User: A tryptophan flanked by an arginine, in a helix rich in aromatic and basic side chains, marks this site on a helix-turn-helix transcriptional regulator from Comamonadaceae.

The target is: MAKATAEQKPDIMHREKQVLAQFAPVHRTTWWRWVKAGLAPKPVPIGPHAVAWRESELAAWQKGEWKPVAAAGSSPSPA

The starting antibody Fv is: VH: QVQLQQPGSELVRPGASVKLSCKASGYTFKFEFFHWVKQRPGQGLEWIGNILLYNGKTNYNEKFKRKATLTVDTSSNTAYMELSSLTSEDSAVYFCTVDGLQYWGQGTSVTVSS VL: DVVMTQTPLSLPVSLGDQASISCRSSQSLLDEYGYNDLHWYLQKPGQSPKLLIYKAYDRDSGVPDRFSGSGSGTDFTLKISRVEAEDLGVYFCSQDLTTPWTFGGGTKLEIK

Predicted structure:
Amino acid sequence: MAKATAEQKPDIMHREKQVLAQFAPVHRTTWWRWVKAGLAPKPVPIGPHAVAWRESELAAWQKGEWKPVAAAGSSPSPA
Amino acid sequence: QVQLQQPGSELVRPGASVKLSCKASGYTFKFEFFHWVKQRPGQGLEWIGNILLYNGKTNYNEKFKRKATLTVDTSSNTAYMELSSLTSEDSAVYFCTVDGLQYWGQGTSVTVSS
Amino acid sequence: DVVMTQTPLSLPVSLGDQASISCRSSQSLLDEYGYNDLHWYLQKPGQSPKLLIYKAYDRDSGVPDRFSGSGSGTDFTLKISRVEAEDLGVYFCSQDLTTPWTFGGGTKLEIK
Repeated sequence: MAKATAEQKPDIMHREKQVLAQFAPVHRTTWWRWVKAGLAPKPVPIGPHAVAWRESELAAWQKGEWKPVAAAGSSPSPA
Repeated sequence: QVQLQQPGSELVRPGASVKLSCKASGYTFKFEFFHWVKQRPGQGLEWIGNILLYNGKTNYNEKFKRKATLTVDTSSNTAYMELSSLTSEDSAVYFCTVDGLQYWGQGTSVTVSS
Repeated sequence: DVVMTQTPLSLPVSLGDQASISCRSSQSLLDEYGYNDLHWYLQKPGQSPKLLIYKAYDRDSGVPDRFSGSGSGTDFTLKISRVEAEDLGVYFCSQDLTTPWTFGGGTKLEIK
């Protein structure tokens, strides 16, 4: 079920350091390996040479509710 | 952080096979990639391939596809590499490393002796 | 395969000197997110490689600020502003933009 909370509140964007501190307590090289392998959400551009991750996707990923691009069926949650 | 334990050395005969182990301990996630890297004495580094811990999916450098076989035991967090049909060119140190090559085992020195 | 060419192969220095190591790739290492997927490692004698610089510019944790990376696309440089004894060893560049992942041939930093 898609979460309807996005209709009342802007999705919070997190830069890499915040992602690693608050959502994925791993080395940055591990995080990027997962992103590029489709095991974690891809970032979105927020300006020239800058990317960020949506809090809604990070939270879903932590809970095992995020769906990886490369796999049907189940989300590979690290937690 | 992850710590990787590898045996120190293996002495093997030409034509034989050897199975090298890499045991991860400490904090790990199920999405760990284990990579294997070859280094001949005084020479550079060659990426052999990787394997994803939770489902055993592999990616091989084509150069090593008929030489190396990668497996994992998810219950013990141990990655394995079997090298087959050994020749003197296989004498090298073989490192295991994780995900983005940020943490390395100390390597296993394989010596193929006629 | 992406060929990584390092120069020089051997770099004799005196302690306190600046050192500069070049890495050239056979194709651009710029990825879809705007990062250069070029990394630098140091291997000290008898040890495994250690990550120094990730994505061309970013020092790994605990790496002194005398190490800096520069360049983009196909041409990259690692600089050490004042070489210390602990910096001696073999430096490798690597790319992980595309499989197989490949390494430069190494640059041995040694006392002249």

How should I read the comparisons?

Reply: Every structure and change in binding here is a computational prediction, not an observation. Each design is made from the running best and compared with it. Numbering is sequential along each chain. Antibody residues are marked heavy or light; all others are the target's.

User: What does heavy G100D do in CDR-H3?

Reply: It is predicted to bind much worse. The glycine only grazes Thr29 and Arg33, and aspartate yields no reliable pose. There may be little room for a side chain.

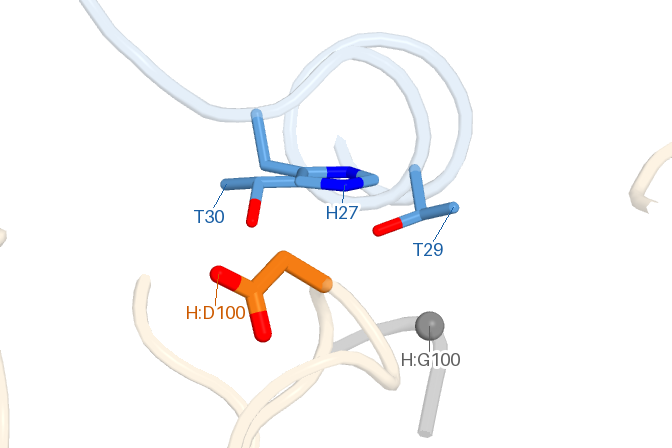
Heavy G100D on the earlier pose near His27, Thr29 and Thr30, with old side chain gray, new orange and target blue. The close-ups each come from a single predicted structure, whose polar contacts are dashed; only those that persist from model to model count as bonds in the text.

User: And heavy Y54F, D99E and Q102D with light D58W?

Reply: This design is predicted to bind far worse, and its pose is uncertain. In CDR-H3, heavy Asp99 normally hydrogen-bonds to Thr30, and heavy Gln102 to Thr29 and Thr30. Light Asp58 pairs with Arg28, while heavy Tyr54 has no lasting contact. Disturbing several polar links could explain it.

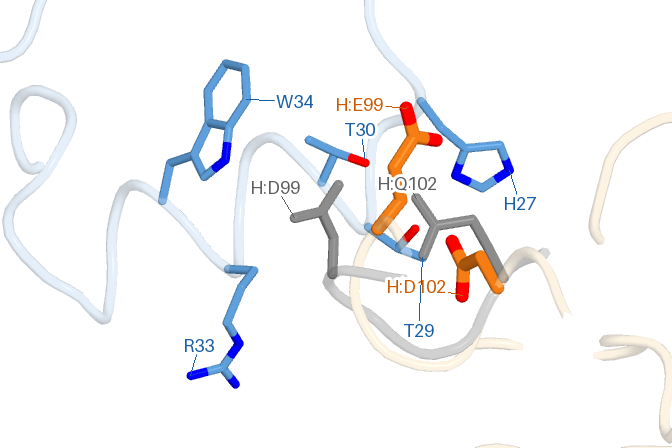
Heavy D99E and Q102D on the earlier pose, near His27, Thr29, Thr30, Arg33 and Trp34.

User: What about heavy F31Y with light Y33L?

Reply: The pair is predicted to bind much worse, with no dependable pose. In CDR-H1, heavy Phe31 lies against Trp34 and Leu39; in CDR-L1, light Tyr33 covers Trp32, Lys36 and Pro43. Leucine may be too small for that surface, though neither edit is isolated.

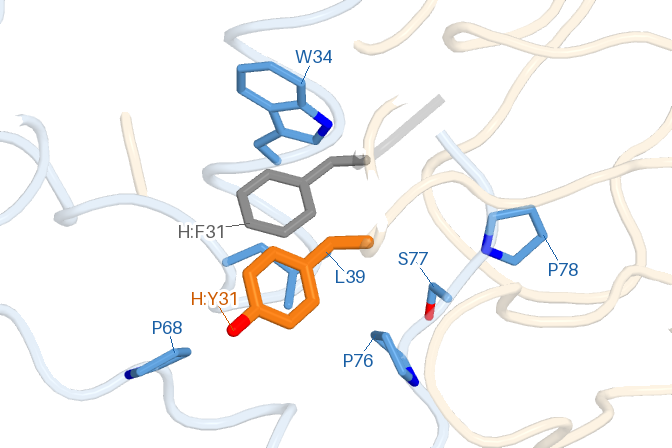
Heavy F31Y beside Trp34 and Leu39.

User: Heavy F29G with light Y54T?

Reply: These are predicted to bind about as well as the start. Heavy position 29, in CDR-H1, loses its packing on Val26 and most of that on Trp34. Light Thr54, in the framework, gives up Thr29 and Trp32 but hydrogen-bonds to Arg28, perhaps compensating. Neither edit is kept.

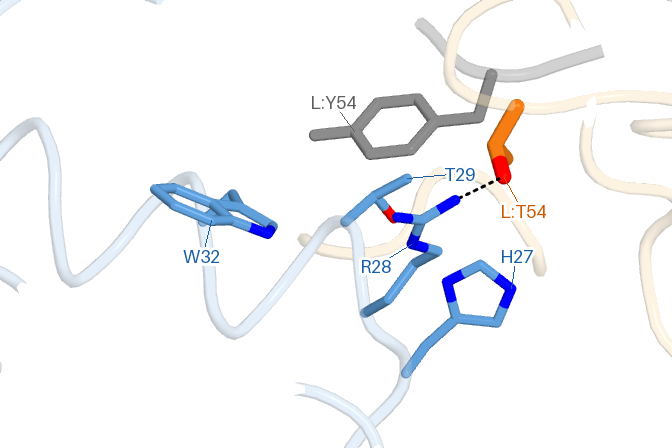
Light Y54T near His27, Arg28, Thr29 and Trp32.

User: How do heavy Y27I, F31L and Y103M fare with light D96Y?

Reply: They are predicted to bind far worse, and no convincing pose emerges. The two heavy tyrosines only skim the target, but the other edits remove the heavy Phe31 ring and the salt bridge from light Asp96, in CDR-L3, to Arg33. Those seem the likelier costs.

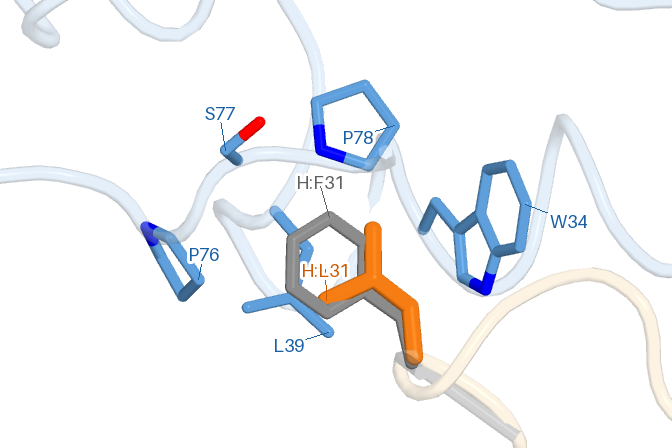
Heavy F31L beside Trp34 and Leu39.

User: Suppose heavy G100D comes with light Y35D?

Reply: That design is predicted to bind worse. The pose shifts, with heavy Asp100 forming a salt bridge to Arg33. Light position 35, in CDR-L1, trades packing on Trp32 and Val51 for a salt bridge to Arg28. The new charge pairs apparently cannot repay the lost packing.

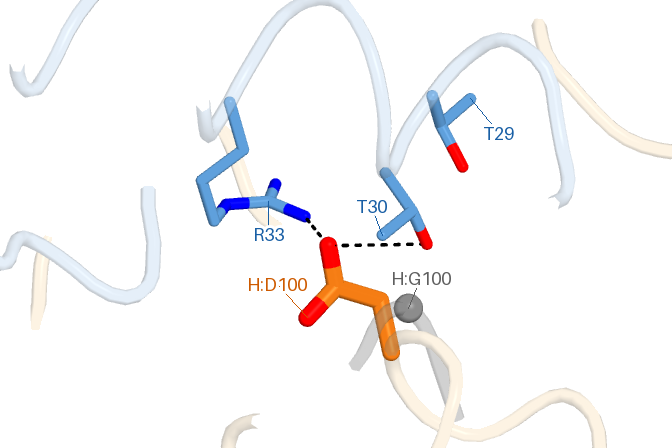
Heavy G100D near Thr29, Thr30 and Arg33, with the old binder laid onto the new pose.

User: Heavy L52V with light D60A?

Reply: This combination is predicted to bind much worse and lacks a reliable pose. Heavy Leu52, in CDR-H2, rests on Leu39, and light Asp60, in CDR-L2, hydrogen-bonds to His27. Valine has less reach and alanine cannot make that bond; either might matter.

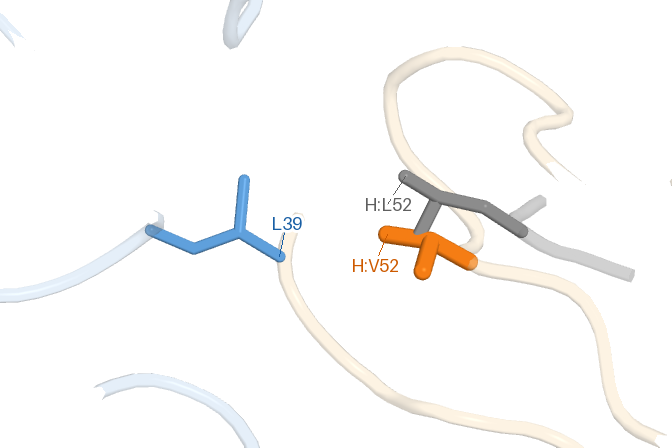
Heavy L52V beside Leu39.

User: What of heavy L52A and Q102S with light E32S and W101L?

Reply: Together they are predicted to bind far worse, leaving the pose unresolved. All four shrink side chains that meet the target: heavy Leu52 at Leu39, heavy Gln102 at His27, Thr29 and Thr30, light Glu32 at Lys42, and light Trp101 at Arg33. Their effects cannot be separated.

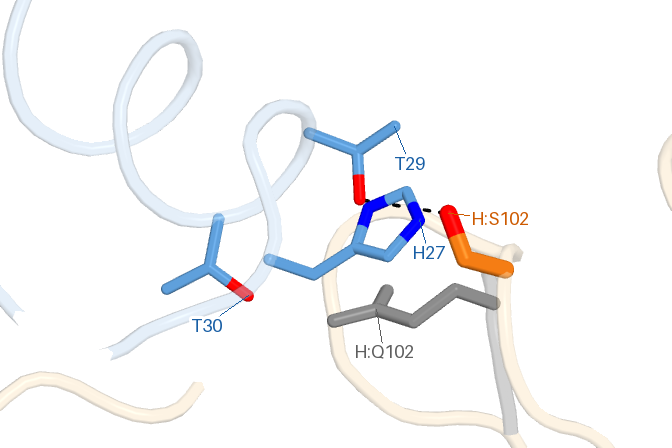
Heavy Q102S near His27, Thr29 and Thr30.

User: And heavy L52I alone?

Reply: It is predicted to bind much the same and is not kept. Isoleucine still rests on Leu39, and heavy Phe33 picks up Trp34. Either hydrophobic shape of this size seems acceptable.

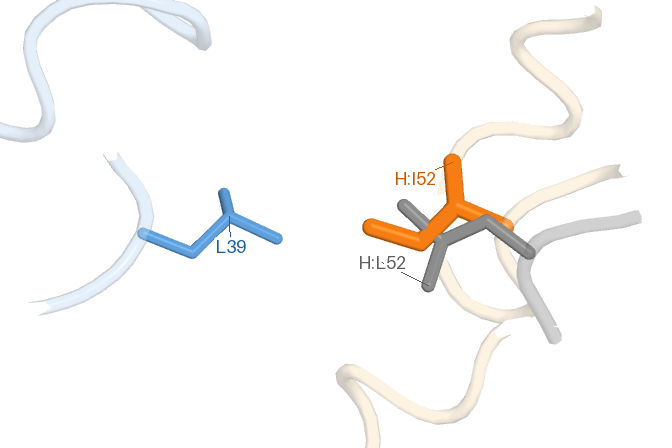
Heavy L52I beside Leu39.

User: What does heavy G100N give?

Reply: A design predicted to bind worse. Asparagine hydrogen-bonds to Arg33 and the Thr29 backbone, but heavy Asp99 and Gln102 lose packing on Thr30 and Thr29, respectively. Even an uncharged side chain appears to crowd this loop.

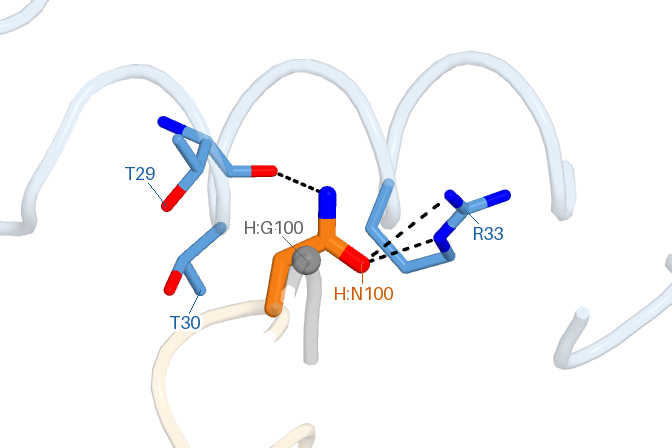
Heavy G100N near Thr29, Thr30 and Arg33.

User: Heavy F29Y?

Reply: It is predicted to bind better and becomes the running best. The ring keeps Val26 but exchanges Trp34 for His27 and Thr30, polar neighbours that may suit tyrosine.

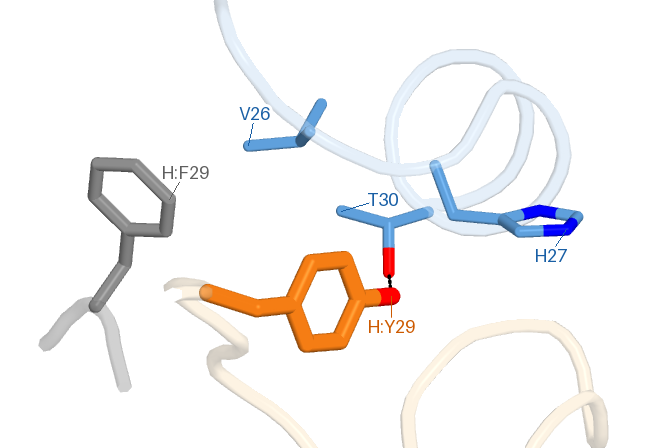
Heavy F29Y near Val26, His27 and Thr30, with the old binder laid onto the new pose.

User: Now heavy Y29L, E32I and L52R with light D60Y?

Reply: This set is predicted to bind much worse, without a trustworthy pose. It replaces the new tyrosine, heavy Glu32 against Trp34, and the light Asp60 that bonds to His27. It also puts a charge near hydrophobic Leu39. Any of these could contribute.

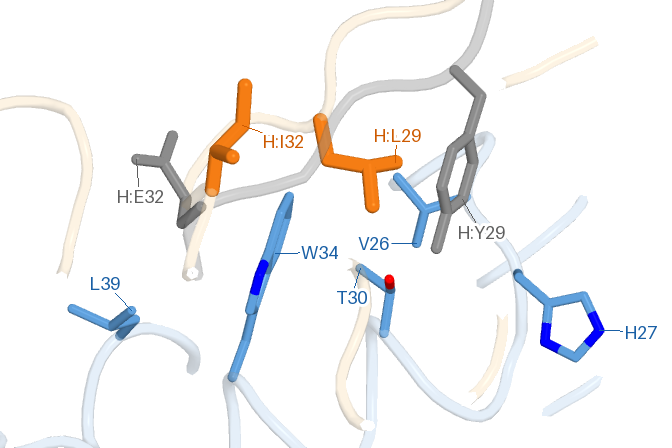
Heavy Y29L and E32I on the earlier pose, near Val26, His27, Thr30, Trp34 and Leu39.

User: Heavy F31Y and K57V with light Y54T and T98K?

Reply: The four are predicted to bind better, and all enter the running best. Heavy Phe31 only grazes Thr30 and Trp34 in the preceding best; tyrosine packs against Trp34 and Leu39, with a backbone hydrogen bond to Trp34. Light Thr54 leaves Trp32 but bonds to Arg28. Heavy Val57 and light Lys98 make little or no contact. No single edit can take the credit.

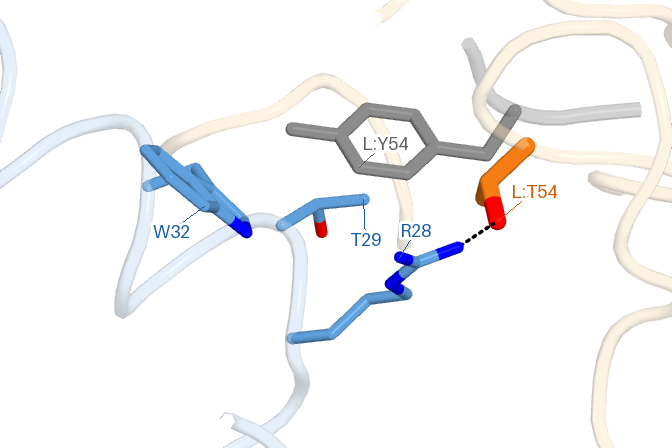
Light Y54T near Arg28, Thr29 and Trp32.

User: What about heavy N50F with light D58L?

Reply: They are predicted to bind far worse, with no clear pose. Heavy Asn50, in CDR-H2, merely brushes Pro78, whereas light Asp58, in CDR-L2, forms a salt bridge with Arg28. Losing that charge is a plausible cause, as is the added bulk of phenylalanine.

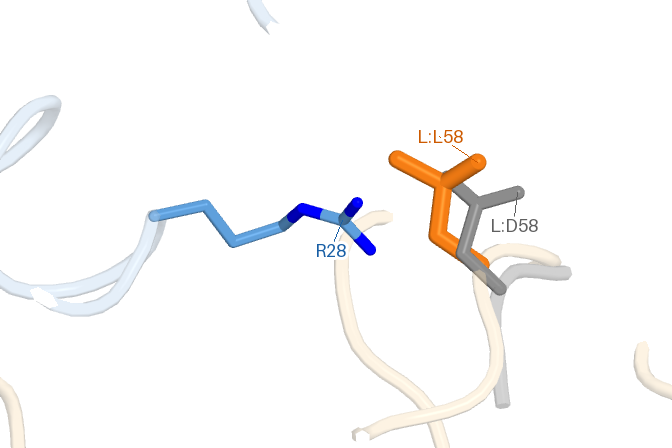
Light D58L beside Arg28.

User: Heavy Y29G and Y54H?

Reply: This pair is predicted to bind better, giving a new running best. Glycine surrenders most packing on Val26, Thr30 and Trp34, and histidine has no lasting contact where tyrosine skimmed Leu39. However, heavy Lys30 now lies against Trp34 and Trp61 and hydrogen-bonds to the Trp61 backbone. Glycine may free the loop to allow this, but it is not isolated.

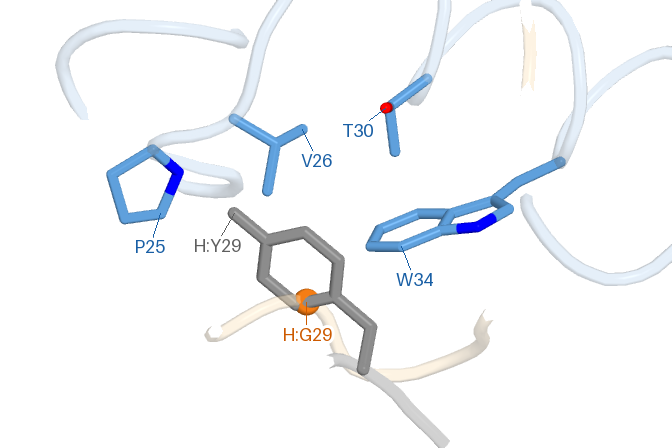
Heavy Y29G near Pro25, Val26, Thr30 and Trp34.

User: What happens with heavy Y31F?

Reply: Reverting is predicted to bind worse. Both rings pack against Trp34 and Leu39 with the same backbone hydrogen bond, so the contacts do not explain why tyrosine is preferred here.

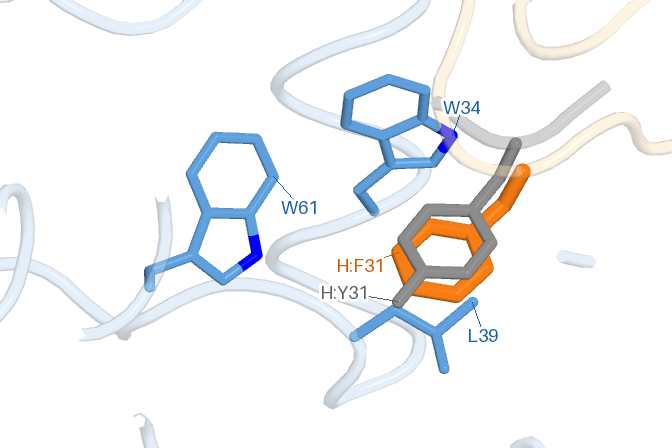
Heavy Y31F near Trp34, Leu39 and Trp61.

User: Heavy K30I with heavy D99E?

Reply: These are predicted to bind much worse. Isoleucine loses the lysine's hold on Trp34 and Trp61. Glutamate keeps the Thr30 bond and adds a backbone hydrogen bond to Thr29, though light Thr54 loses its Thr29 packing. The lysine looks the larger loss, but the edits come together.

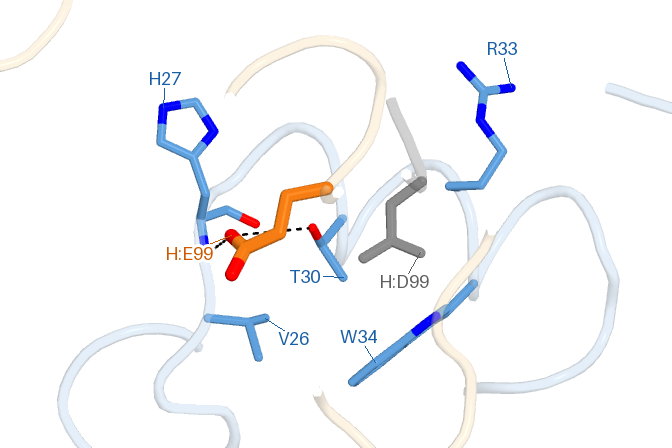
Heavy D99E near Val26, His27, Thr30, Arg33 and Trp34.

User: And light Y35W with light T54V?

Reply: The design is predicted to bind far worse, and its pose is unreliable. Tryptophan may be too bulky where light Tyr35 meets Trp32, and valine lacks the hydroxyl that light Thr54 can offer Arg28.

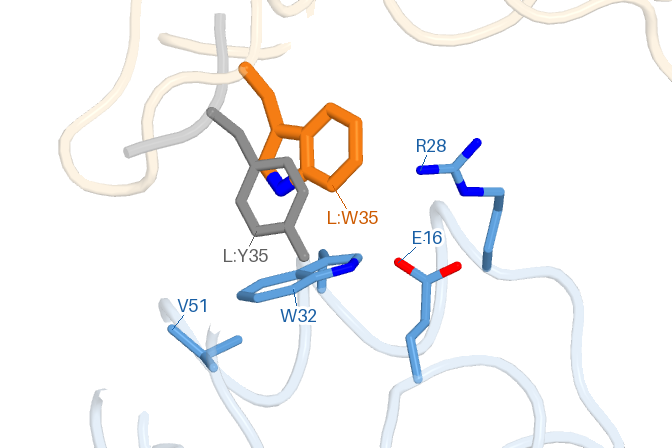
Light Y35W near Glu16, Arg28, Trp32 and Val51.

User: Which design is best overall?

Reply: The one carrying heavy F29G, F31Y, Y54H and K57V with light Y54T and T98K. It is predicted to bind far better than the start, with a confidently modelled interface.

Its sequence is: VH: QVQLQQPGSELVRPGASVKLSCKASGYTGKYEFFHWVKQRPGQGLEWIGNILLHNGVTNYNEKFKRKATLTVDTSSNTAYMELSSLTSEDSAVYFCTVDGLQYWGQGTSVTVSS VL: DVVMTQTPLSLPVSLGDQASISCRSSQSLLDEYGYNDLHWYLQKPGQSPKLLITKAYDRDSGVPDRFSGSGSGTDFTLKISRVEAEDLGVYFCSQDLKTPWTFGGGTKLEIK

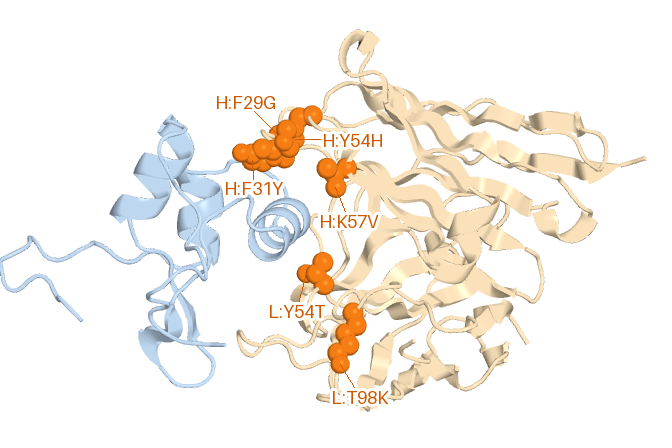
The final complex, with target pale blue, binder pale orange and side chains differing from the start as orange spheres.

User: What does this target want from a binder?

Reply: The predictions favor acidic partners for its basic residues: light Asp58 for Arg28, light Asp96 for Arg33, and light Asp31 and Asp37 for Lys36. Light Tyr33 and Tyr35 cover Trp32, and light Trp101 lies against Arg33. Around Trp34, Leu39 and Trp61, they favor heavy Tyr31 and Phe33, leucine or isoleucine at heavy 52, and the long heavy Lys30, with no ring required at heavy 29. Heavy Asp99 and Gln102, with light Thr54 and Asp60, supply hydrogen bonds along His27 to Thr30.

They disfavor replacing heavy Gly100 with aspartate or asparagine, even when new bonds form. Removing the acidic partners or resizing the light CDR-L1 tyrosines also looks risky, although that evidence comes only from combined edits.